# Side-chain replacements in a minibinder against an anti-sigma factor antagonist

The target was an anti-sigma factor antagonist from Petrotogaceae, possibly a single domain of the protein.

Target sequence: MKKEIYGNSATIFLQGRIDITNSEELRDELNELAENGIKRIFIDMSKLDYIDSSGLGRILYFFMNYKKKGGSMELHNVRNENVKKVIEIVKLDKIIPVREYDVE

Starting binder sequence: MKNKSSSRKSKREILSLLNAIMLAILRAVIEFFIKDDDDDDGGESKEKARKNLEEAYKEYSEELKKKTDDPELVKEFRSSYRVGQEILQ

In silico complex, binder last:
Amino acid sequence: MKKEIYGNSATIFLQGRIDITNSEELRDELNELAENGIKRIFIDMSKLDYIDSSGLGRILYFFMNYKKKGGSMELHNVRNENVKKVIEIVKLDKIIPVREYDVE
Amino acid sequence: MKNKSSSRKSKREILSLLNAIMLAILRAVIEFFIKDDDDDDGGESKEKARKNLEEAYKEYSEELKKKTDDPELVKEFRSSYRVGQEILQ
Repeated sequence: MKKEIYGNSATIFLQGRIDITNSEELRDELNELAENGIKRIFIDMSKLDYIDSSGLGRILYFFMNYKKKGGSMELHNVRNENVKKVIEIVKLDKIIPVREYDVE
Repeated sequence: MKNKSSSRKSKREILSLLNAIMLAILRAVIEFFIKDDDDDDGGESKEKARKNLEEAYKEYSEELKKKTDDPELVKEFRSSYRVGQEILQ
């Protein structure tokens, strides 16, 4: 997973697939950012083609604890139609802000 | 020969069913957080969400056992339930 850190903000770039085989890596990356004092996390999904309940569960669990500690998180550029559908089915977009913007 | 190809497709279908079940559980959890945020009824709403998660787990566990005895699929289902429990802690 690629990440970029700017001050107390960070972006994690998801690509390909997130499932049970690698969802623990996503959890560990998010936890590391929080432990290092990052206060704003953006999860870029522009190149994400698939995510399942394990990946969504990791994001949700982290978000709930991170928000309690004063952190903020957003999902950016959800482009794949199947990824959009699973996010909407579980209503994750109702509790985590989702933003779309142009990506170079 | 469909049998060997069916076995792979059948495994994919079972994994798809497991994922759909776990997505339904995640939605149920999230809906309680949405309600809790709108209606500041705190601890009682959270306890109801935990009970609903437990009931969904029991119901879908029985459904999964009817479809497969594959221990890896059962392990994945339990792991997803544990994540749901941690979220509601």

Nothing here was measured in the laboratory: the structures and the effects on binding were all predicted by computer.

## Helices 1 and 3 of the binder

The first mutant put methionine in place of the binder's Leu26 and tryptophan in place of Phe33, both on helix 1, with aspartate in place of Glu86 on helix 3. The old residues had no known partners, because the starting design, our initial baseline, could not be placed reliably on the target. Affinity was expected to stay much the same. The mutant's position was just as uncertain, and the baseline stood.

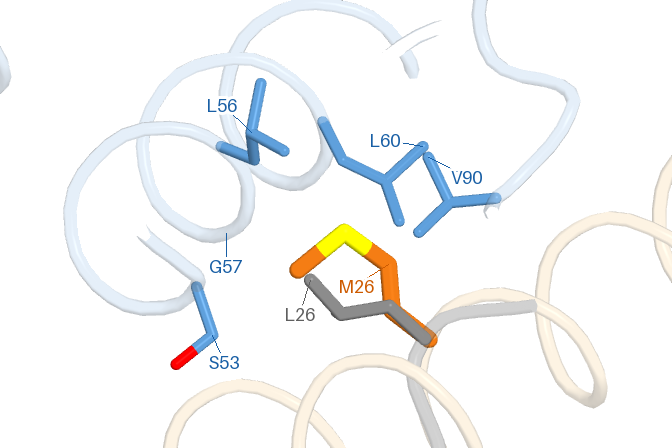
Methionine in place of Leu26 near the target's Ser53, Leu56 and Val90, with the old side chain gray, the new one orange and target residues blue. In every panel, a dashed line is a polar contact in that particular model; some don't hold up in repeat predictions, and the text doesn't count them.

Next came phenylalanine in place of Ile30 on helix 1 and leucine in place of Ile87 on helix 3, again with no established contacts. The pair was expected to reduce affinity. Both positions stayed hydrophobic, but without a trustworthy complex we could not tell what had gone amiss.

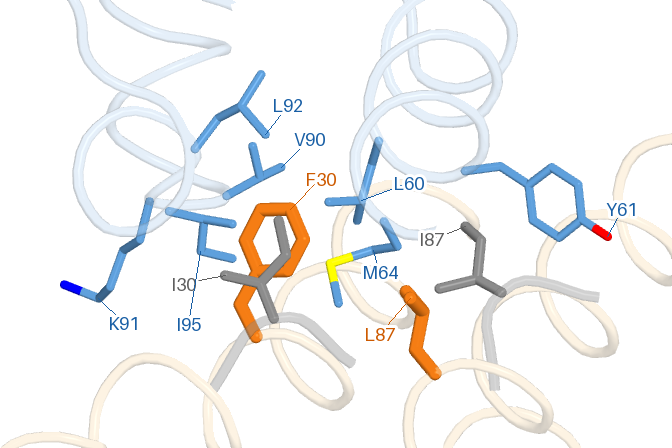
Phenylalanine in place of Ile30 and leucine in place of Ile87, with the target's Leu60, Tyr61, Val90 and Ile95.

We then had a single replacement, arginine in place of Leu18 on helix 1, whose partners were likewise unknown. It was expected to reduce affinity. A greasy side chain had become a charged one, but no dependable binding geometry emerged to explain the loss.

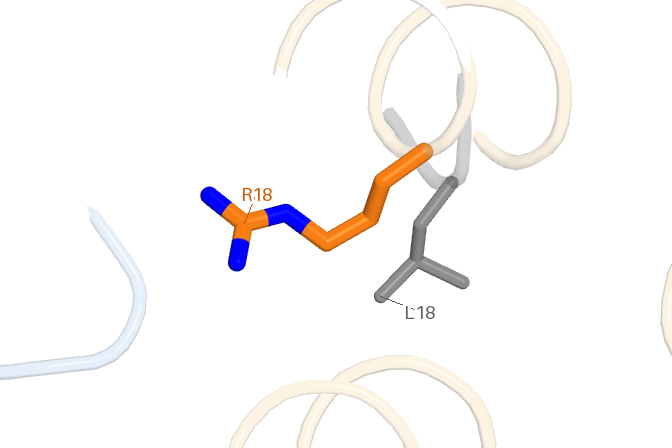
Arginine in place of Leu18, with no target residue near enough to draw.

Another mutant of the still unplaced baseline had proline in place of both Leu26 and Ile30, and glutamine in place of Glu86. A reduction in affinity was expected, and the placement remained unresolved. Proline cannot donate a backbone hydrogen bond, so two of them a turn apart may well have disrupted helix 1.

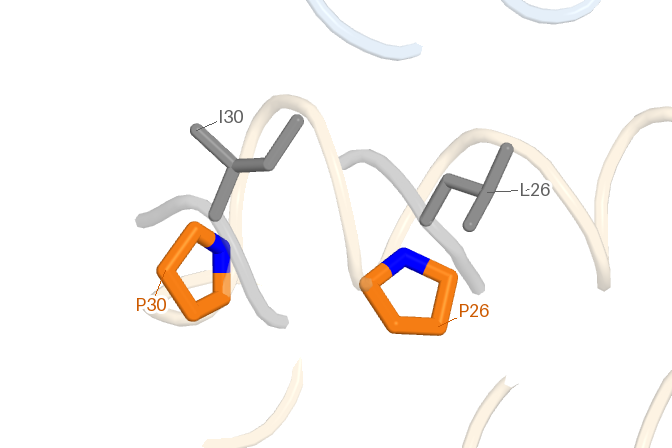
Proline in place of Leu26 and Ile30, with the old binder laid onto the new pose and no target residue in drawing range.

Now consider lysine in place of Glu55 on helix 2, with leucine in place of Val83 and lysine in place of Glu86 on helix 3. None of the old residues had an assignable contact. Together these replacements were expected to enhance affinity, and the mutant became the baseline.

The binder now had a credible position. Leu83 lay against the target's Gly57 and Tyr61, Lys86 leaned on the same tyrosine, and Lys55 had no lasting partner. Glycine leaves room on a helix surface that leucine may fill better than valine, while lysine's long hydrocarbon stem can rest on an aromatic ring. Either could have helped, as could the shift in charge.

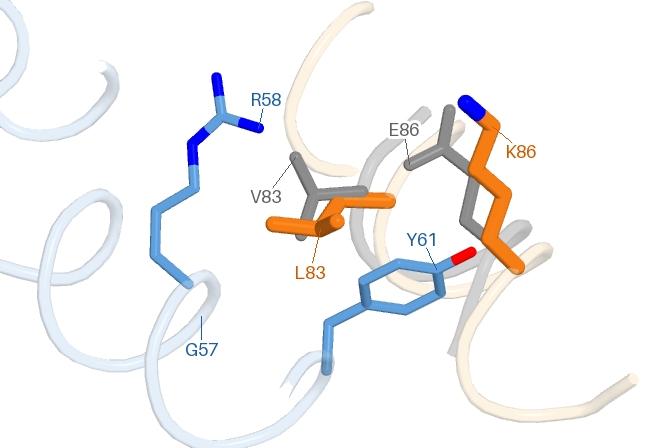
Leucine in place of Val83 and lysine in place of Glu86, beside the target's Gly57, Arg58 and Tyr61.

## Around the target's Ile20, Leu60 and Lys91

The binder's Glu31 formed a salt bridge with the target's Lys91, Glu76 touched the target's Ile20, and Ile87 sat against Leu60 and Tyr61. With tryptophan in place of Glu31 and valine in place of both Glu76 and Ile87, affinity was expected to fall. The binder could no longer be positioned with confidence. Losing the charge pair was one plausible cause, though three contact sites had changed at once.

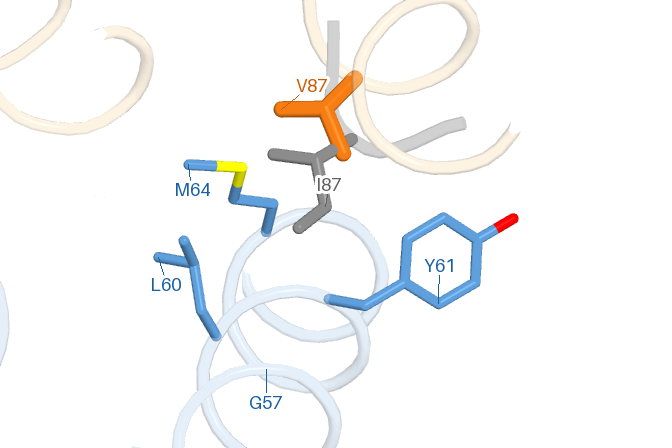
Valine in place of Ile87, with the target's Gly57, Leu60, Tyr61 and Met64.

What about glutamine alone in place of Glu76, the binder residue touching the target's Ile20? Essentially no change in affinity was expected, so the baseline was kept. Glutamine made the same contact, suggesting that in this design the similar shapes mattered more than the different charges.

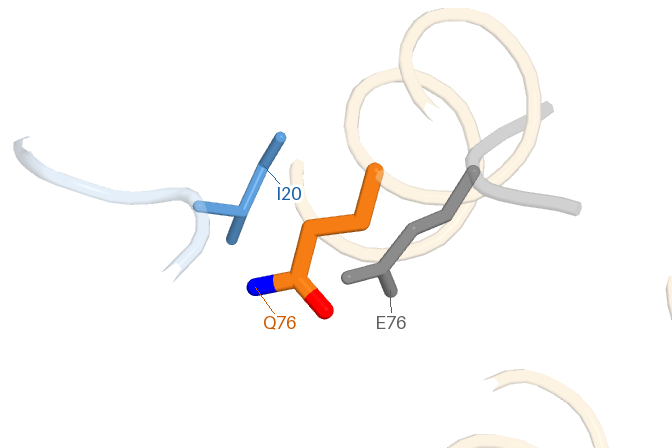
Glutamine in place of Glu76, next to the target's Ile20.

The following mutant had valine in place of Ile30, leucine in place of Phe33 and phenylalanine in place of Ser80. Ile30 had reached the target's Leu60, Val90, Lys91, Leu92 and Ile95, Phe33 had rested on Met64, and Ser80 on helix 3 had been free of the target. This combination was expected to enhance affinity and was carried forward.

Val30 retained Val90, Lys91 and Ile95, while Leu33 met Leu60 as well as Met64. Phe80 just grazed the target's Ser53, and the binder's Leu23 came away from Val90. Smaller side chains may have let helix 1 settle more comfortably, although their effect could not be separated from that of Phe80.

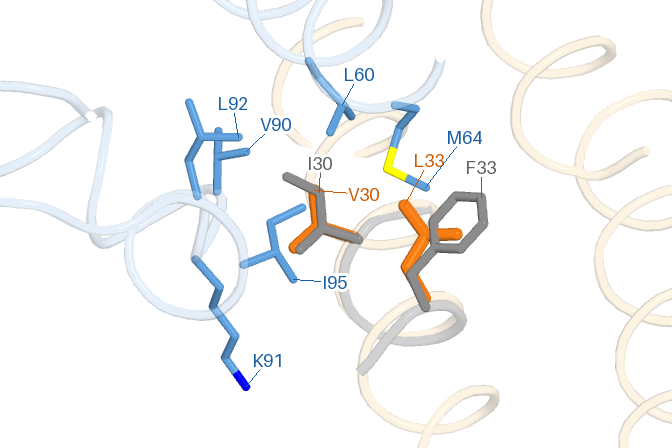
Valine in place of Ile30 and leucine in place of Phe33, among the target's Leu60, Met64, Val90 and Ile95.

Then came valine in place of Ile14 on helix 1 and aspartate in place of Ser79 on helix 3, two binder residues without persistent target contacts. Enhanced affinity was expected, making this the new baseline. Neither new side chain engaged the target, so the contacts left the gain unexplained.

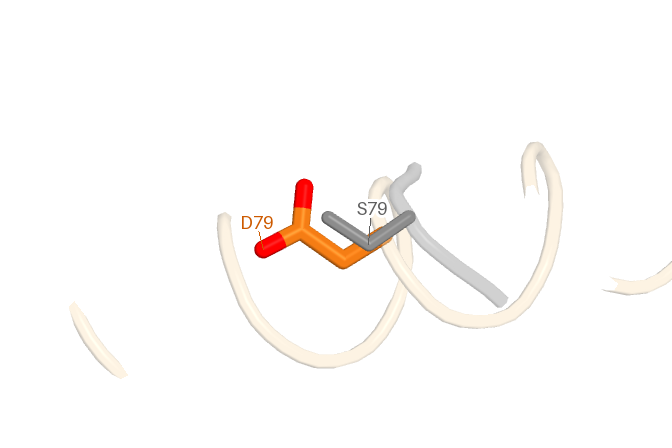
Aspartate in place of Ser79, with no target residue close enough to show.

## Helix 1 along the target's Ser53 and Val90

One mutant combined aspartate in place of Asn3, arginine in place of Leu18 and lysine in place of Arg27. Of the three, only Arg27 had been in steady contact, lying across the target's Ile89 and Val90. The set was expected to reduce affinity sharply.

Lys27 kept both partners, Asp3 had none, and Arg18 gained a salt bridge to the target's Asp52. Meanwhile the binder's Leu26 traded Gly57 for Ser53, and Val30 lost Ile95. The helix may have shifted unfavorably; in any case, a new salt bridge did not guarantee a better prediction.

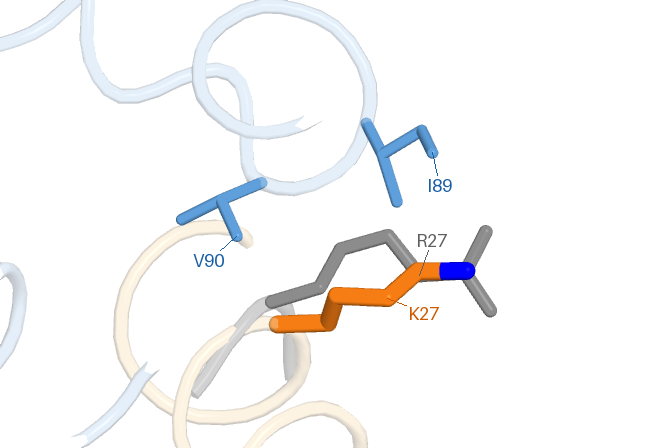
Lysine in place of Arg27, alongside the target's Ile89 and Val90.

We next saw serine in place of Met22, isoleucine in place of Val30 and leucine in place of Lys75. Met22 had covered the target's Ser53, Val30 had met Val90, Lys91 and Ile95, and Lys75 had no regular partner. Here the expectation was reduced affinity.

Ile30 regained Leu60 and Leu92, and the binder's Leu23 returned to Val90, but little Ser22 scarcely reached Ser53. Leu75 stayed off the target. Losing methionine's coverage, or crowding position 30, could have outweighed the added contacts.

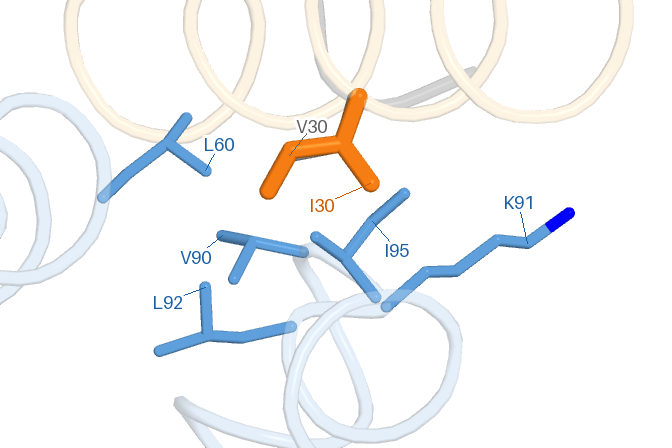
Isoleucine in place of Val30, with the target's Leu60, Val90, Lys91, Leu92 and Ile95.

Along the same helix, Leu23 touched the target's Ser53, Leu26 touched Leu56, Gly57 and Val90, and Ile34 touched Lys94 and Ile95. Isoleucine in place of both leucines, together with tyrosine in place of Ile34, was expected to reduce affinity greatly.

Ile23 added the target's Val86 and Val90, and Ile26 exchanged Gly57 for Ser53. Tyr34 held only Lys94, while the binder's Leu33 lost Leu60. This end of the helix seemed to have loosened, perhaps because tyrosine was too bulky or because isoleucine, which branches close to the backbone, fitted differently from leucine.

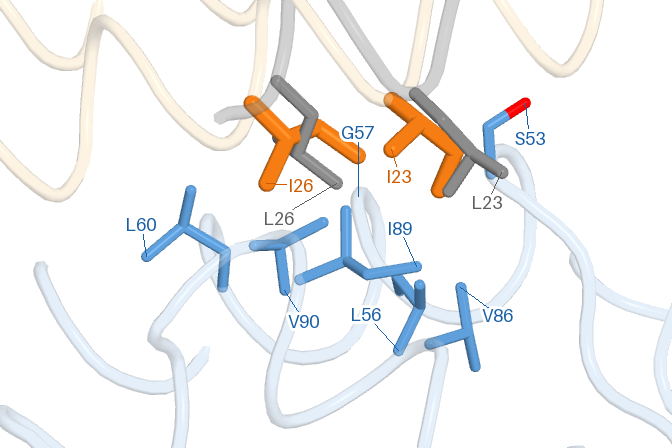
Isoleucine in place of Leu23 and Leu26, near the target's Ser53, Leu56, Val86 and Val90.

## From the target's Asp52 loop to Met64

Glutamine in place of Glu76 came up again. In the current baseline, the glutamate touched the target's Ile20 and also lay near its negatively charged Asp52. This time the replacement was expected to enhance affinity, and it was retained.

Gln76 preserved the Ile20 contact without setting like charges side by side. Relief of repulsion was the likely reason, and it would also explain the earlier neutral result, when the baseline had shown no such close approach.

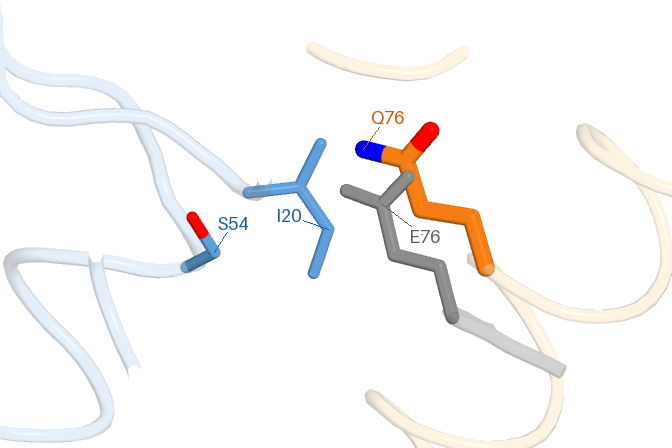
Glutamine in place of Glu76, with the target's Ile20 and Ser54.

Another single replacement put leucine in place of Ile21, a helix 1 residue with no stable target contact. The mutant was expected to have enhanced affinity and took over as the baseline.

Leu21 also stayed clear of the target, but its neighbors rearranged. The binder's Leu23 moved its packing from Ser53 to Ile89 and formed a backbone hydrogen bond to Ser53. Leu26 swapped Gly57 for Ser53, and Arg27 lost a hydrogen bond to the Ile89 backbone. The benefit was presumably indirect, perhaps because leucine favors a helix more than isoleucine does.

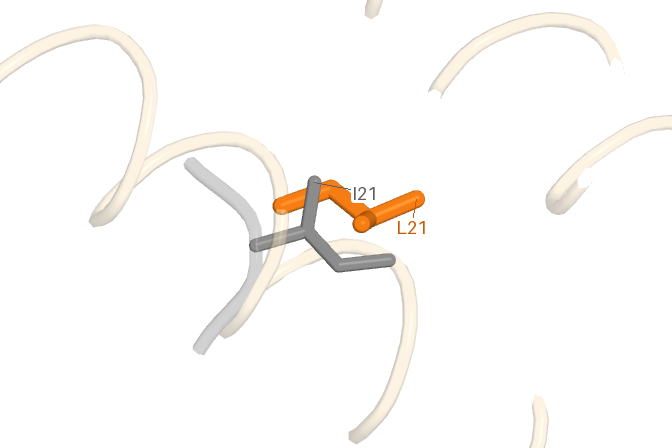
Leucine in place of Ile21, with no target residue within drawing distance.

The binder's Leu33 now nestled among the target's Leu60, Met64 and Ile95. Tryptophan in place of that leucine was expected to reduce affinity.

The large ring kept Met64 and Ile95 but missed Leu60, and Val30 lost Val90. The binder's Leu23 gave up Ile89 and its hydrogen bond, returning to packing against Ser53, while Asn19 made new hydrogen bonds to that serine. Tryptophan was probably too big to sit as leucine had, and so displaced the helix.

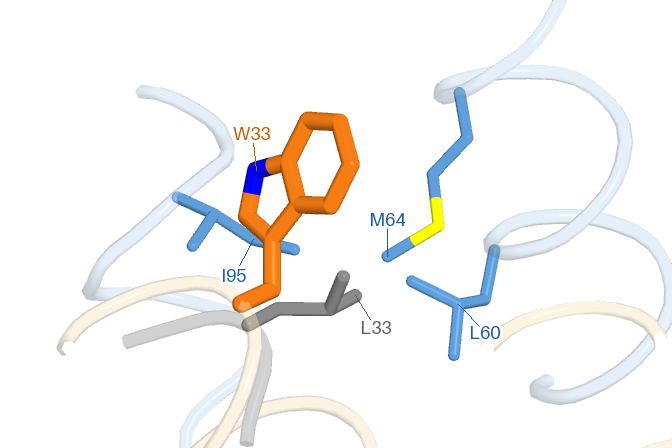
Tryptophan in place of Leu33, against the target's Leu60, Met64 and Ile95.

On helix 3 came tyrosine in place of Phe80, which rested on the target's Ser53, and valine in place of Ile87, which contacted Leu60 and Tyr61. These were expected to leave affinity about where it was, and were not adopted.

Val87 kept both partners. Tyr80 touched Ser53 and Gly57 and hydrogen-bonded to the Ser53 backbone. On helix 1, Asn19 gained hydrogen bonds to Ser53, but Leu23 traded its own bond and its Ile89 contact for packing against that serine, which Leu26 left. Gains and losses may simply have cancelled.

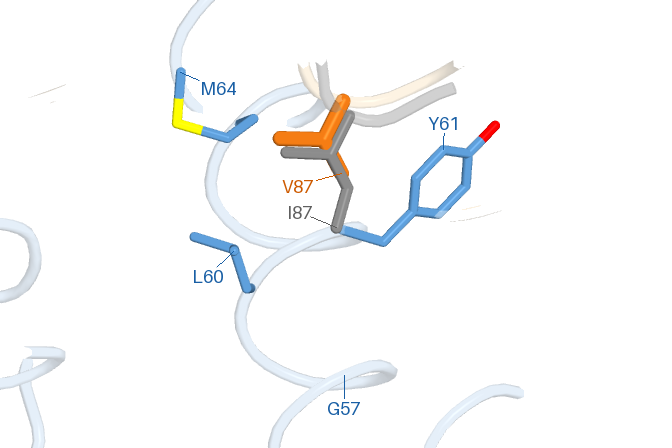
Valine in place of Ile87, facing the target's Gly57, Leu60, Tyr61 and Met64.

## The length of helix 1 and its neighbors

Arginine in place of Leu18 returned, now with leucine in place of the binder's Ala56 on helix 2. Neither old residue had a consistent target partner. The two together were expected to enhance affinity, and both entered the baseline.

Arg18 only brushed the target's Ile20, and the new leucine stayed away from the target. The binder's Met22 gained Ser54, while Arg27 picked up Ile89 and was no longer close to the like charge of Lys91. That adjustment may have helped. Since Arg18 had also appeared in two mutants with weaker predicted binding, it could not be called favorable in itself.

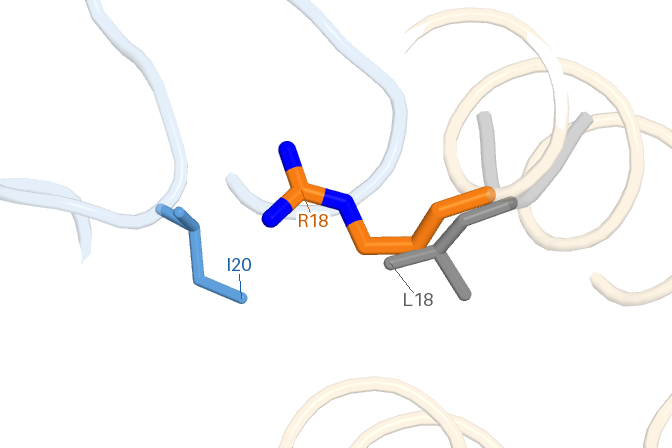
Arginine in place of Leu18, near the target's Ile20.

We then had valine in place of Leu26, methionine in place of Val30 and tyrosine in place of the binder's Gln89, in the loop at its end. Leu26 had contacted the target's Ser53, Leu56 and Val90, Val30 had contacted Val90 and Lys91, and Gln89 had skimmed Lys68. A large reduction in affinity was expected.

No reliable complex remained. Shortening one central side chain while lengthening the one a turn away may have spoiled the fit around Val90, though the tyrosine could also have contributed.

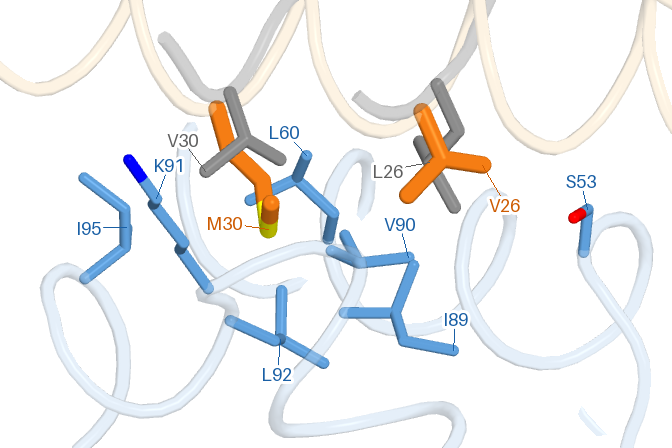
Methionine in place of Val30 and valine in place of Leu26, laid onto the earlier design's pose with the target's Ser53, Leu60, Val90 and Ile95.

Consider also glutamate in place of Leu26, with phenylalanine in place of Leu33. The first leucine lay against the target's Ser53, Leu56 and Val90, and the second against Leu60, Met64 and Ile95. Affinity was expected to drop steeply.

The binder again lost its defined position. Phe33 had been compatible with a docked binder earlier, so the likelier culprit was Glu26, whose charge would be costly to bury against leucine and valine.

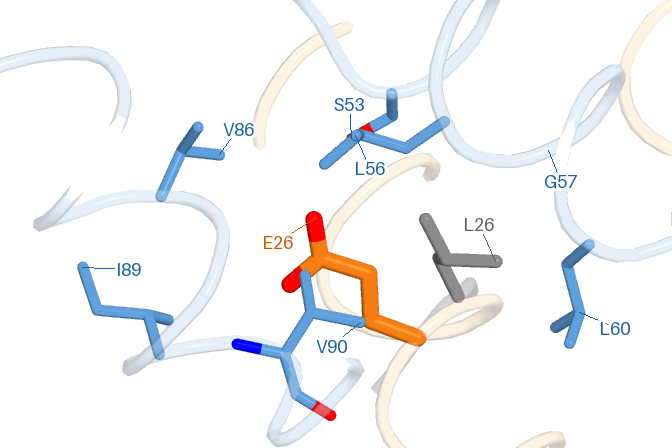
Glutamate in place of Leu26, laid onto the earlier design's pose with the target's Ser53, Leu56, Leu60 and Val90.

## The whole interface

The best design overall was the baseline reached by adding Arg18 and Leu56 to the binder. It had a confidently modelled interface and was expected to bind far more strongly than the start.

Final binder sequence: MKNKSSSRKSKREVLSLRNALMLAILRAVVEFLIKDDDDDDGGESKEKARKNLEKLYKEYSEELKKKTDDPELVKQFRDFYRLGQKILQ

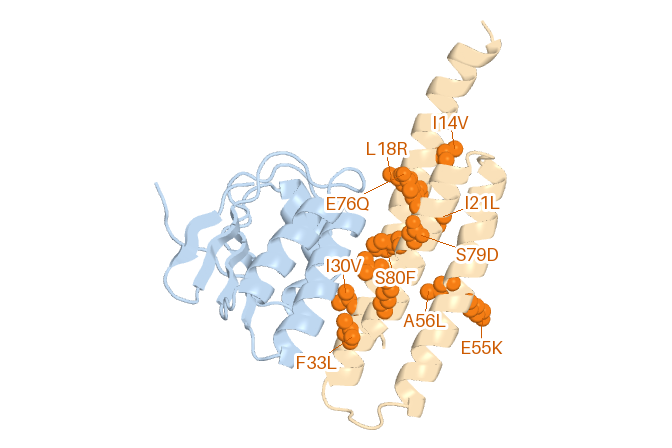
The final complex, with the target pale blue, the binder pale orange and side chains that differ from the start as orange spheres.

For this target, the predictions favored a largely hydrophobic face built from two helices. On helix 1, Leu26 met the target's Ser53, Leu56 and Val90, a compact Val30 met Val90 and Lys91, and Leu33 fitted among Leu60, Met64 and Ile95. Ile34 extended that face to Lys91, Lys94 and Ile95. Earlier in the helix, Met22 covered Ser53 and Ser54, Leu23 touched Ile89 and offered Ser53 a backbone hydrogen bond, and the long Arg27 lay over Ile89 and Val90.

On helix 3, the favored arrangement surrounded the target's Tyr61 with aliphatic surface from Leu83, Ile87 and the stem of Lys86, with Leu83 also covering Gly57 and Ile87 reaching Leu60. An aromatic ring at binder position 80 lay over Ser53 and Ser54, and neutral glutamine at position 76 suited the spot by Ile20.

The predictions argued against tryptophan at binder position 33 and against a negative charge at 76 when the target's Asp52 was close. More tentatively, because those replacements came in groups, they disfavored proline, charge or branching near the backbone at 26, anything larger than valine at 30, a small residue at 22 and tyrosine at 34. Above all, they favored a snug fit of medium-sized hydrophobic side chains over extra bulk or an added polar bond.